The target is a type-4 uracil-DNA glycosylase from Burkholderiales, a kind of repair enzyme that removes uracil from DNA.

Target sequence: MTHPLLDPNRRAALQALGLPAAFVRRSLLSEAEVAALLPRLPGERPGGSQQLQARPVTPAAQRTEQATPHPSAQEKTGGRAHGAEHAERAAPPSGASAPTVAMRPPEAPVRAPLASPARLQQIATLDQAALAAFTRDCRACKLGGLRHQTVFGVGHARAQVMVVGEAPGAEEDRQGEPFVGAAGKLLDNMLRAVGLARSGDDPARTVFIANIIKCRPPGNRNPEADEIAQCEPILERQITLVRPRLLLALGRFAAQQLTGSAEPIGRLRQRLFHHQGIPVVVSYHPAYLLRTPLDKAKAWADLCFAQDQLALALQTGGAAA

Starting minibinder: MTAEEELEEKLKEIPEEDREQYRELLAIMKAAGPDPQFRKLNEEAKKNLPHPEIVEFIVAMIL

The predicted pose of the binder on its target:
């Protein structure tokens, strides 16, 4: 048995309650209550059901009445503020506060030249297989000369949930699949905890996973604005082709692309945004959570929020698909 | 640091008589691994256990 603290009688009581996950209620059951849920075992217990109530009258009551709720979520964001984090503070709105683009006639957009109209038009015509082939050979930004291979995405072609990360790491670059390193293992656990998976044949349970850029930056640096701008049309086409009912944006750069906001993750979590009419939920990138494990509790709350928003989307928009 | 060691630090915030049930919960949930019923379990724990924030912490550590 994989539960060394769960004796056979408590295991049978959990089965009588109809749920393996009901062991929290089992831990609150007295020995008398366990016995009342189970048939009398052969060879046996000396007390009949009547005597159980006489002996251990109320051991369970003490453990439930001394509730002293104590907030355990003491977030310490100090020296762990790397990558997809910096969520908690009201960050200055780093975007658009400068009217640099207003009436200044100057040279072309210095910050991030957009993908050309020809590139946009070409991408807009591609089905999923053609888009994957186009992406495999893409060299539109400088990362095309630096990567080992592109990382297009993985999962169900019509997934109801699309998970959007930021950039391939070293293992993703070598394998050609997103989220296959340590951060990917955490993502798989997060998905499994809410009944989702990276592979399978059910679009309601199998996600589609993609990053905002498809090529690994050298040394795993953050993606640069020009790299994001050239690669953005590929992700946008993936969203159009998959037609998900929910987007889960993991990390600052994914959140910015899908919500338009440059605020830190902590200001964007637990709020609903829309991208192409699709609800967007924002949470921390798994690589950040590996460095800051106490924030996993916040990510868990975000997964629960995403489940709620997916359920609402399926109720209100399911007939429109 | 192990999930057990992290839990022990968290348990210092609550009375000693309440601690053993959370050690048992961690052991059961760690052996089971991530499960779609964790959300239902977390909600039931909030209703029925004295320190529901510890249950949420345990769920997060299993991820």
């Amino acid at each position: 048995m994989t539960h060394p603290l769960l004796d056979p009688n408590r295991r049978a009581a959990l089965q009588a309650l109809g749920l393996p996950a009901a062991f929290v209620r089992r831990s609150l059951l007295s020995e008398a209550e366990v016995a009342a849920l189970l048939p009398r075992l052969p060879g046996e217990r000396p007390g009949g059901s009547q005597q159980l109530q006489a002996r251990p009258v109320t051991p369970a009551a003490q453990r439930t009445e001394q509730a002293t709720p104590h907030p355990s979520a003491q977030e310490k964001t100090g020296g762990r503020a790397h990558g997809a984090e910096h969520a908690e503070r009201a960050a200055p709105p780093s975007g658009a506060s400068a009217p640099t683009v207003a009436m200044r006639p100057p040279e072309a957009p210095v910050r991030a030249p957009l993908a050309s109209p020809a590139r946009l038009q070409q991408i807009a015509t591609l089905d999923q297989a053609a888009l994957a082939a186009f992406t495999r050979d893409c060299r539109a930004c400088k990362l095309g000369g630096l990567r080992h291979q592109t990382v297009f995405g993985v999962g169900h072609a019509r997934a109801q949930v699309m998970v959007v990360g930021e950039a391939p790491g070293a293992e993703e670059d070598r394998q050609g699949e997103p989220f296959v390193g340590a951060a990917g293992k955490l993502l798989d656990n997060m998905l499994r905890a809410v009944g989702l998976a990276r592979s399978g044949d059910d679009p309601a349970r199998t996600v589609f996973i993609a990053n905002i850029i498809k090529c690994r930056p050298p040394g795993n640096r953050n993606p640069e604005a020009d790299e994001i701008a050239q690669c953005e049309p590929i992700l946008e086409r993936q969203i159009t082709l998959v037609r998900p009912r929910l987007l889960l944006a993991l990390g600052r750069f994914a959140a910015q692309q899908l919500t338009g906001s440059a605020e830190p993750i902590g200001r964007l979590r637990q709020r609903l945004f829309h991208h192409q009419g699709i609800p967007v939920v924002v949470s921390y990138h798994p690589a950040y959570l590996l460095r800051t494990p106490l924030d996993k509790a916040k990510a868990w709350a975000d997964l629960c929020f995403a489940q709620d928003q997916l359920a609402l989307a399926l109720q209100t928009g399911g007939a429109a698909a | 640091m192990t999930a057990e060691e992290e839990l022990e630090e968290k348990l210092k915030e609550i009375p000693e008589e309440d601690r053993e049930q959370y050690r048992e919960l961690l052991a059961i949930m760690k052996a089971a691994g991530p499960d779609p019923q964790f959300r239902k379990l977390n909600e039931e724990a909030k209703k029925n256990l004295p320190h529901p924030e510890i249950v949420e912490f345990i769920v997060a550590m299993i991820l």

The site is mostly helical and brings together three stretches of the target: those around Phe23, Ala193 and Trp300. All structures and effects described here come from computation, not from experiment.

Does Ala31 to Thr, at a position in the binder's second helix with no steady target contact, improve binding?

Prediction: No, it's roughly neutral. The binder sits differently, but Thr31 also finds no lasting partner, which may be why the mutation matters little.

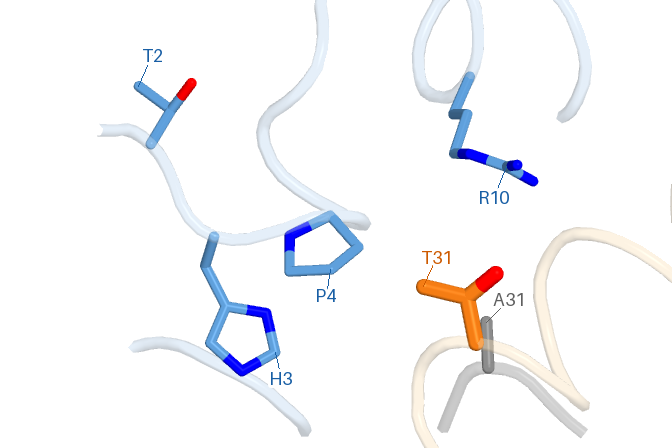
Ala31 to Thr, with the old side chain gray, the new one orange, and target Thr2, His3, Pro4 and Arg10 blue. Each close-up shows one of several predicted models, with close polar atoms joined by dashes; the discussion ignores those that don't recur across predictions.

Binder Arg39, in the third helix, rests against target Trp300 and Cys304, hydrogen-bonds to Gln307 and the Cys304 backbone, and forms a salt bridge with Asp308. Does Arg39 to Asn raise binding?

Prediction: It doesn't; it lowers it sharply. The variant cannot be placed reliably on the target. Short, neutral Asn probably cannot span the same partners.

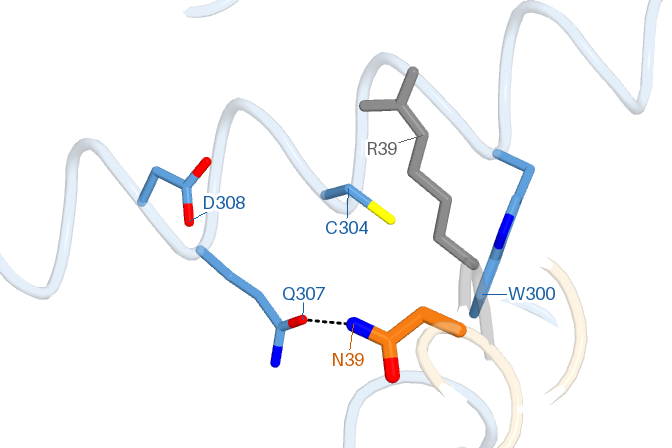
Arg39 to Asn, with target Trp300, Cys304, Gln307 and Asp308.

Binder Glu56, in the fourth helix, only grazes target Trp300. How would Glu56 to His change the interaction?

Prediction: It would strengthen it. The binder shifts, and His56 lies against target Ala297, Trp300 and Ala301 while hydrogen-bonding to the Ala297 backbone. A ring likely suits this nonpolar patch better than a carboxylate does. The mutation is carried forward.

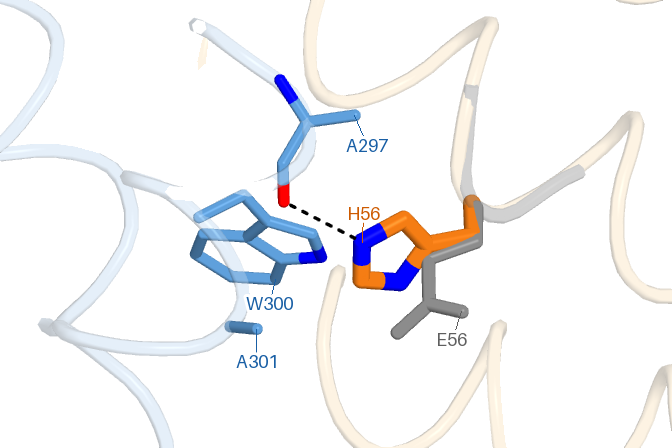
Glu56 to His, with target Ala297, Trp300 and Ala301.

Binder Val59, in the same helix, packs against target Trp300. Does Val59 to Phe improve binding?

Prediction: Yes, greatly, and this variant becomes the best design so far. Phe59 itself hardly meets Trp300, but the binder moves: its Phe38 gains target Ala193, and its Asn42 packs and hydrogen-bonds with Trp300, while its Pro36 eases off target Gly195. The benefit may therefore be indirect, through a reseating of the neighbors.

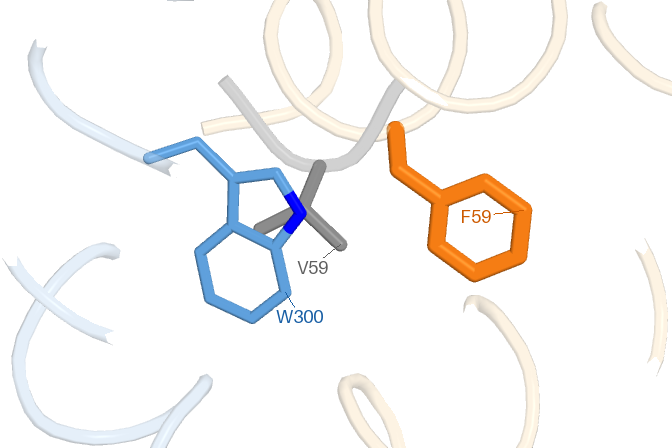
Val59 to Phe, with target Trp300.

With His56 and Phe59 in place, binder Arg39 still holds target Trp300, Cys304, Gln307 and Asp308. Does Arg39 to Asn raise binding in this setting?

Prediction: It doesn't; it lowers it greatly. Asn39 keeps Trp300 and Gln307 and makes a backbone hydrogen bond with target Ala193, but loses Cys304 and the salt bridge, a likely source of the drop. Binder Met61 also leaves target Pro293.

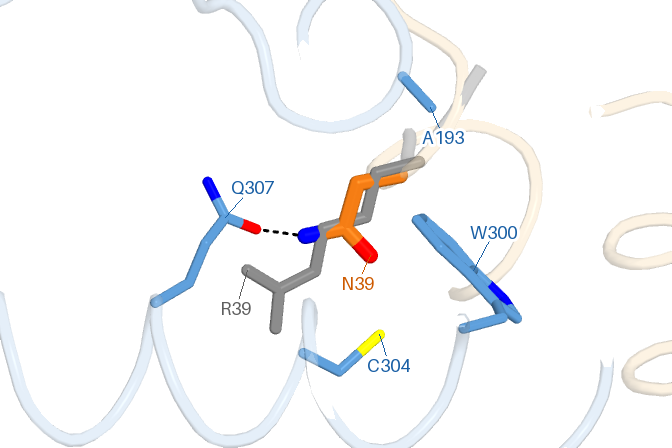
Arg39 to Asn, with target Ala193, Trp300, Cys304 and Gln307.

Binder Ile28, in the second helix, rests on target Leu14 and Leu17, and binder Lys47, in the third, brushes target Gln53. How would Ile28 to Leu with Lys47 to Leu change the interaction?

Prediction: It would weaken it considerably. Leu28 meets target Ala13 instead of the two leucines, and Leu47 has no stable contact. Lost hydrophobic packing may contribute, but the two mutations' effects cannot be separated.

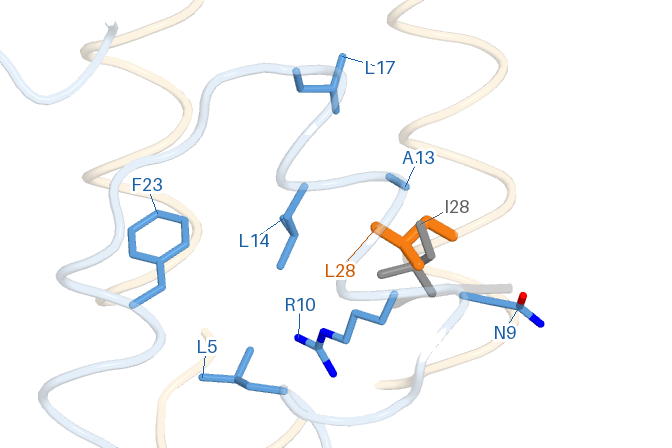
Ile28 to Leu, with target residues including Ala13, Leu14 and Leu17.

Binder Ala31 has no steady partner, while Arg39 engages target Trp300, Cys304, Gln307 and Asp308. Does Ala31 to Asn with Arg39 to Ser improve binding?

Prediction: No, it makes binding much worse. Asn31 stays unengaged. Ser39 contacts target Ala193, Trp300 and Gln307 but loses Cys304 and Asp308, and binder Leu41 trades target Phe23 for Leu28. Losing Arg is the likely cause, given the earlier single mutations, though this pair does not isolate it.

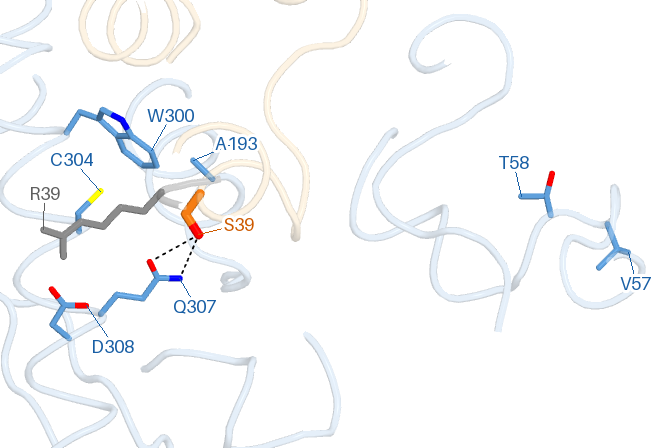
Arg39 to Ser, with target residues including Ala193, Trp300, Gln307 and Asp308.

Binder Glu6, in the first helix, lies against target Leu294, and binder Pro36, in a loop, skims target Arg192 and Gly195. Does Glu6 to Met with Pro36 to Gly raise binding?

Prediction: It does, and both are carried forward. Met6 covers target Pro293 as well as Leu294, while Gly36 keeps the same faint contacts. Met may suit that nonpolar pair better, and Gly may let the loop relax, but neither can be credited alone.

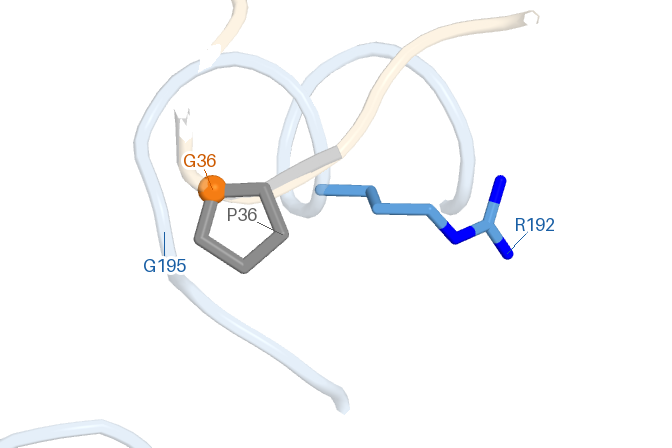
Pro36 to Gly, with target Arg192 and Gly195.

Binder Asn42, in the third helix, packs and hydrogen-bonds with target Trp300, while Leu49, in a binder loop, has no lasting contact. How would Asn42 to Met with Leu49 to Ile change the interaction?

Prediction: It likely wouldn't change it, and neither is kept. Met42 retains the packing without the hydrogen bond, Ile49 remains free, and binder Met61 gains target Leu294. That bond seems dispensable, or its loss is offset.

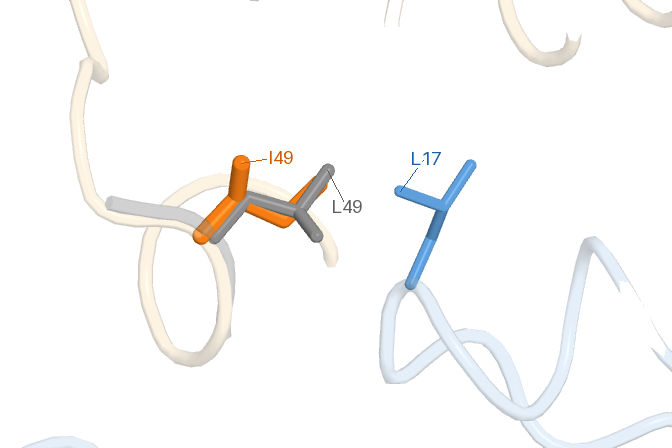
Leu49 to Ile, with target Leu17.

Binder Ala32, in the second helix, hydrogen-bonds through its backbone to target Arg26. Does Ala32 to Leu improve binding?

Prediction: No, it's roughly neutral, so Ala stays. Leu32 meets target Leu5 instead, while binder Ile28 and Gln37 pick up target Leu14 and Phe23, respectively. The added packing may just balance the lost bond.

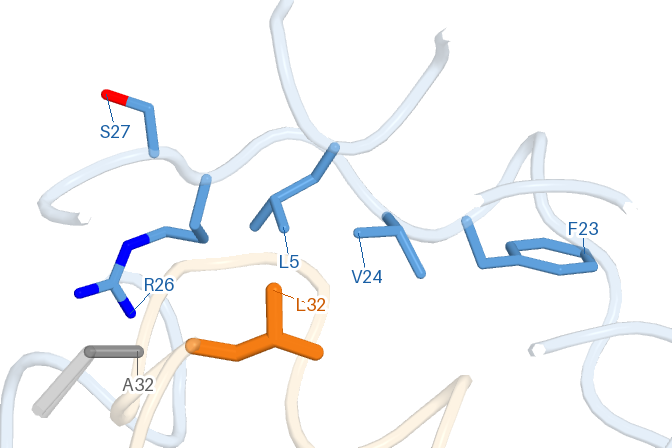
Ala32 to Leu, with target residues including Leu5, Phe23 and Arg26.

In the binder's fourth helix, Ala60 nestles against target Lys296, Ala297 and Trp300, and Met61 against Pro293 and Lys296. Does Ala60 to Ile with Met61 to Ile raise binding?

Prediction: It doesn't; it lowers it steeply, and no dependable bound arrangement emerges. Branched Ile may crowd the space that Ala60 fits, although the loss of Met61 could also be responsible.

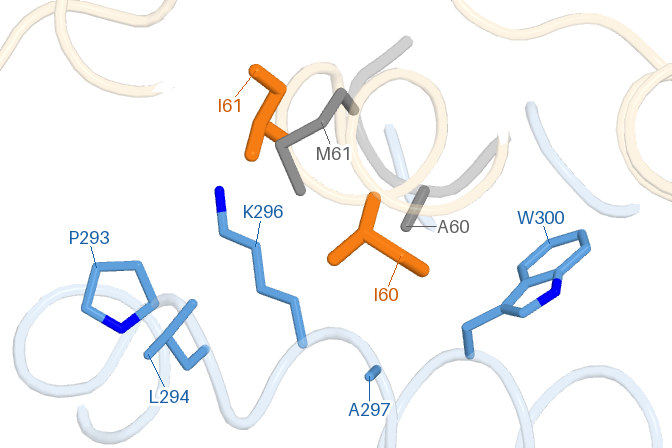
Ala60 to Ile and Met61 to Ile, with target Pro293, Leu294, Lys296, Ala297 and Trp300.

Binder Ala45, in the third helix, just reaches target Gly18. How would Ala45 to Met change the interaction?

Prediction: It likely wouldn't change it, and the best design so far stands. Met45 settles against target Leu19; the contacts do not explain why this brings no gain.

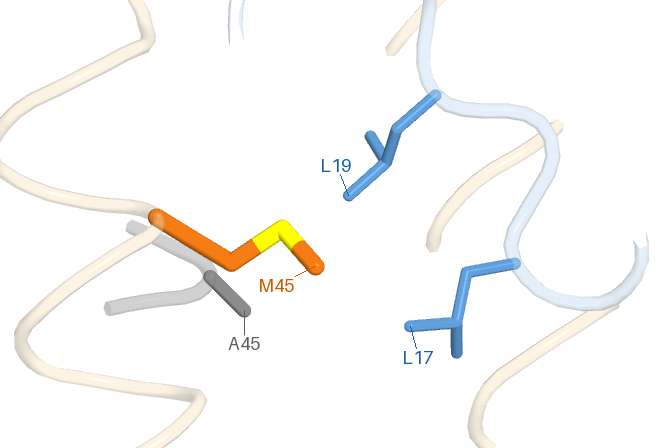
Ala45 to Met, with target Leu17 and Leu19.

Binder Asp35, in a loop, grazes target Arg192 and Ala193, while binder Ala60 sits against target Lys296, Ala297 and Trp300. Does Asp35 to Ser with Ala60 to Gly improve binding?

Prediction: No, it's roughly neutral, and neither is kept. Ser35 stays peripheral and Gly60 loosens its contacts. Binder Phe59 now packs with target Trp300, and Met61 with target Leu294, perhaps compensating.

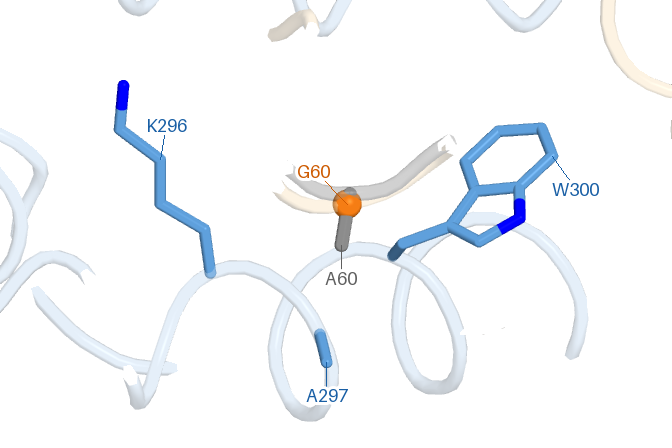
Ala60 to Gly, with target Lys296, Ala297 and Trp300.

Does Arg39 to Ile, at the binder position linking target Trp300, Cys304, Gln307 and Asp308, raise binding?

Prediction: It doesn't; it lowers it greatly, leaving the binder's placement uncertain. Ile can pack, but its side chain offers neither charge nor hydrogen bonds, which this spot appears to need.

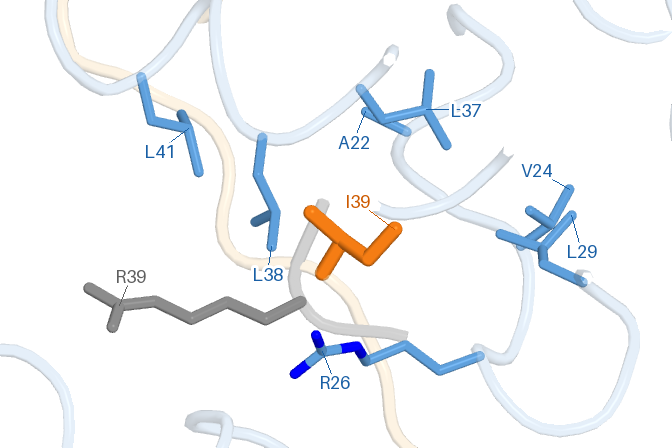
Arg39 to Ile, with target residues including Ala22, Val24 and Arg26.

The best design overall carries Glu6 to Met, Pro36 to Gly, Glu56 to His and Val59 to Phe, and is predicted to bind far better than the start, with a confidently modelled interface.

Final sequence: MTAEEMLEEKLKEIPEEDREQYRELLAIMKAAGPDGQFRKLNEEAKKNLPHPEIVHFIFAMIL

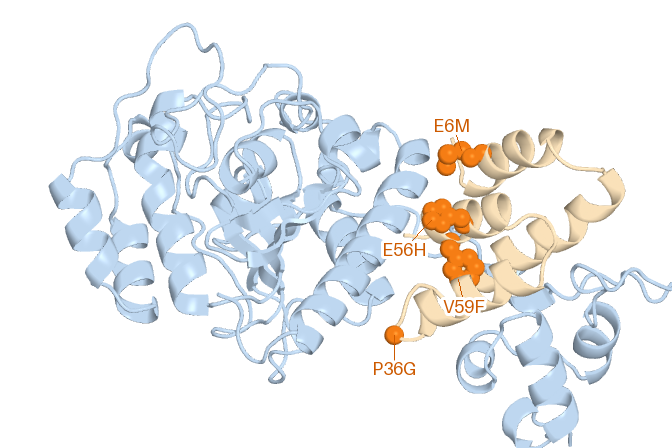
The final complex, with the target pale blue, the binder pale orange and the mutated side chains as orange spheres.

The predictions favor a binder that surrounds target Trp300 with its third and fourth helices. They favor long, positive Arg at binder position 39, reaching target Cys304, Gln307 and Asp308; His at 56, combining ring packing with a hydrogen bond; and bulky Phe at 59, apparently for how it seats its neighbors. Met at 6, against target Pro293 and Leu294, is favored together with Gly at 36, while nonpolar binder Met29 and Leu41 cover target Phe23.

They disfavor Asn, Ser or Ile at binder position 39, paired Leu at 28 and 47, and paired Ile at 60 and 61, so a small residue at 60 beside Met61 looks safer. Larger nonpolar side chains at 32 or 45 bring no predicted gain.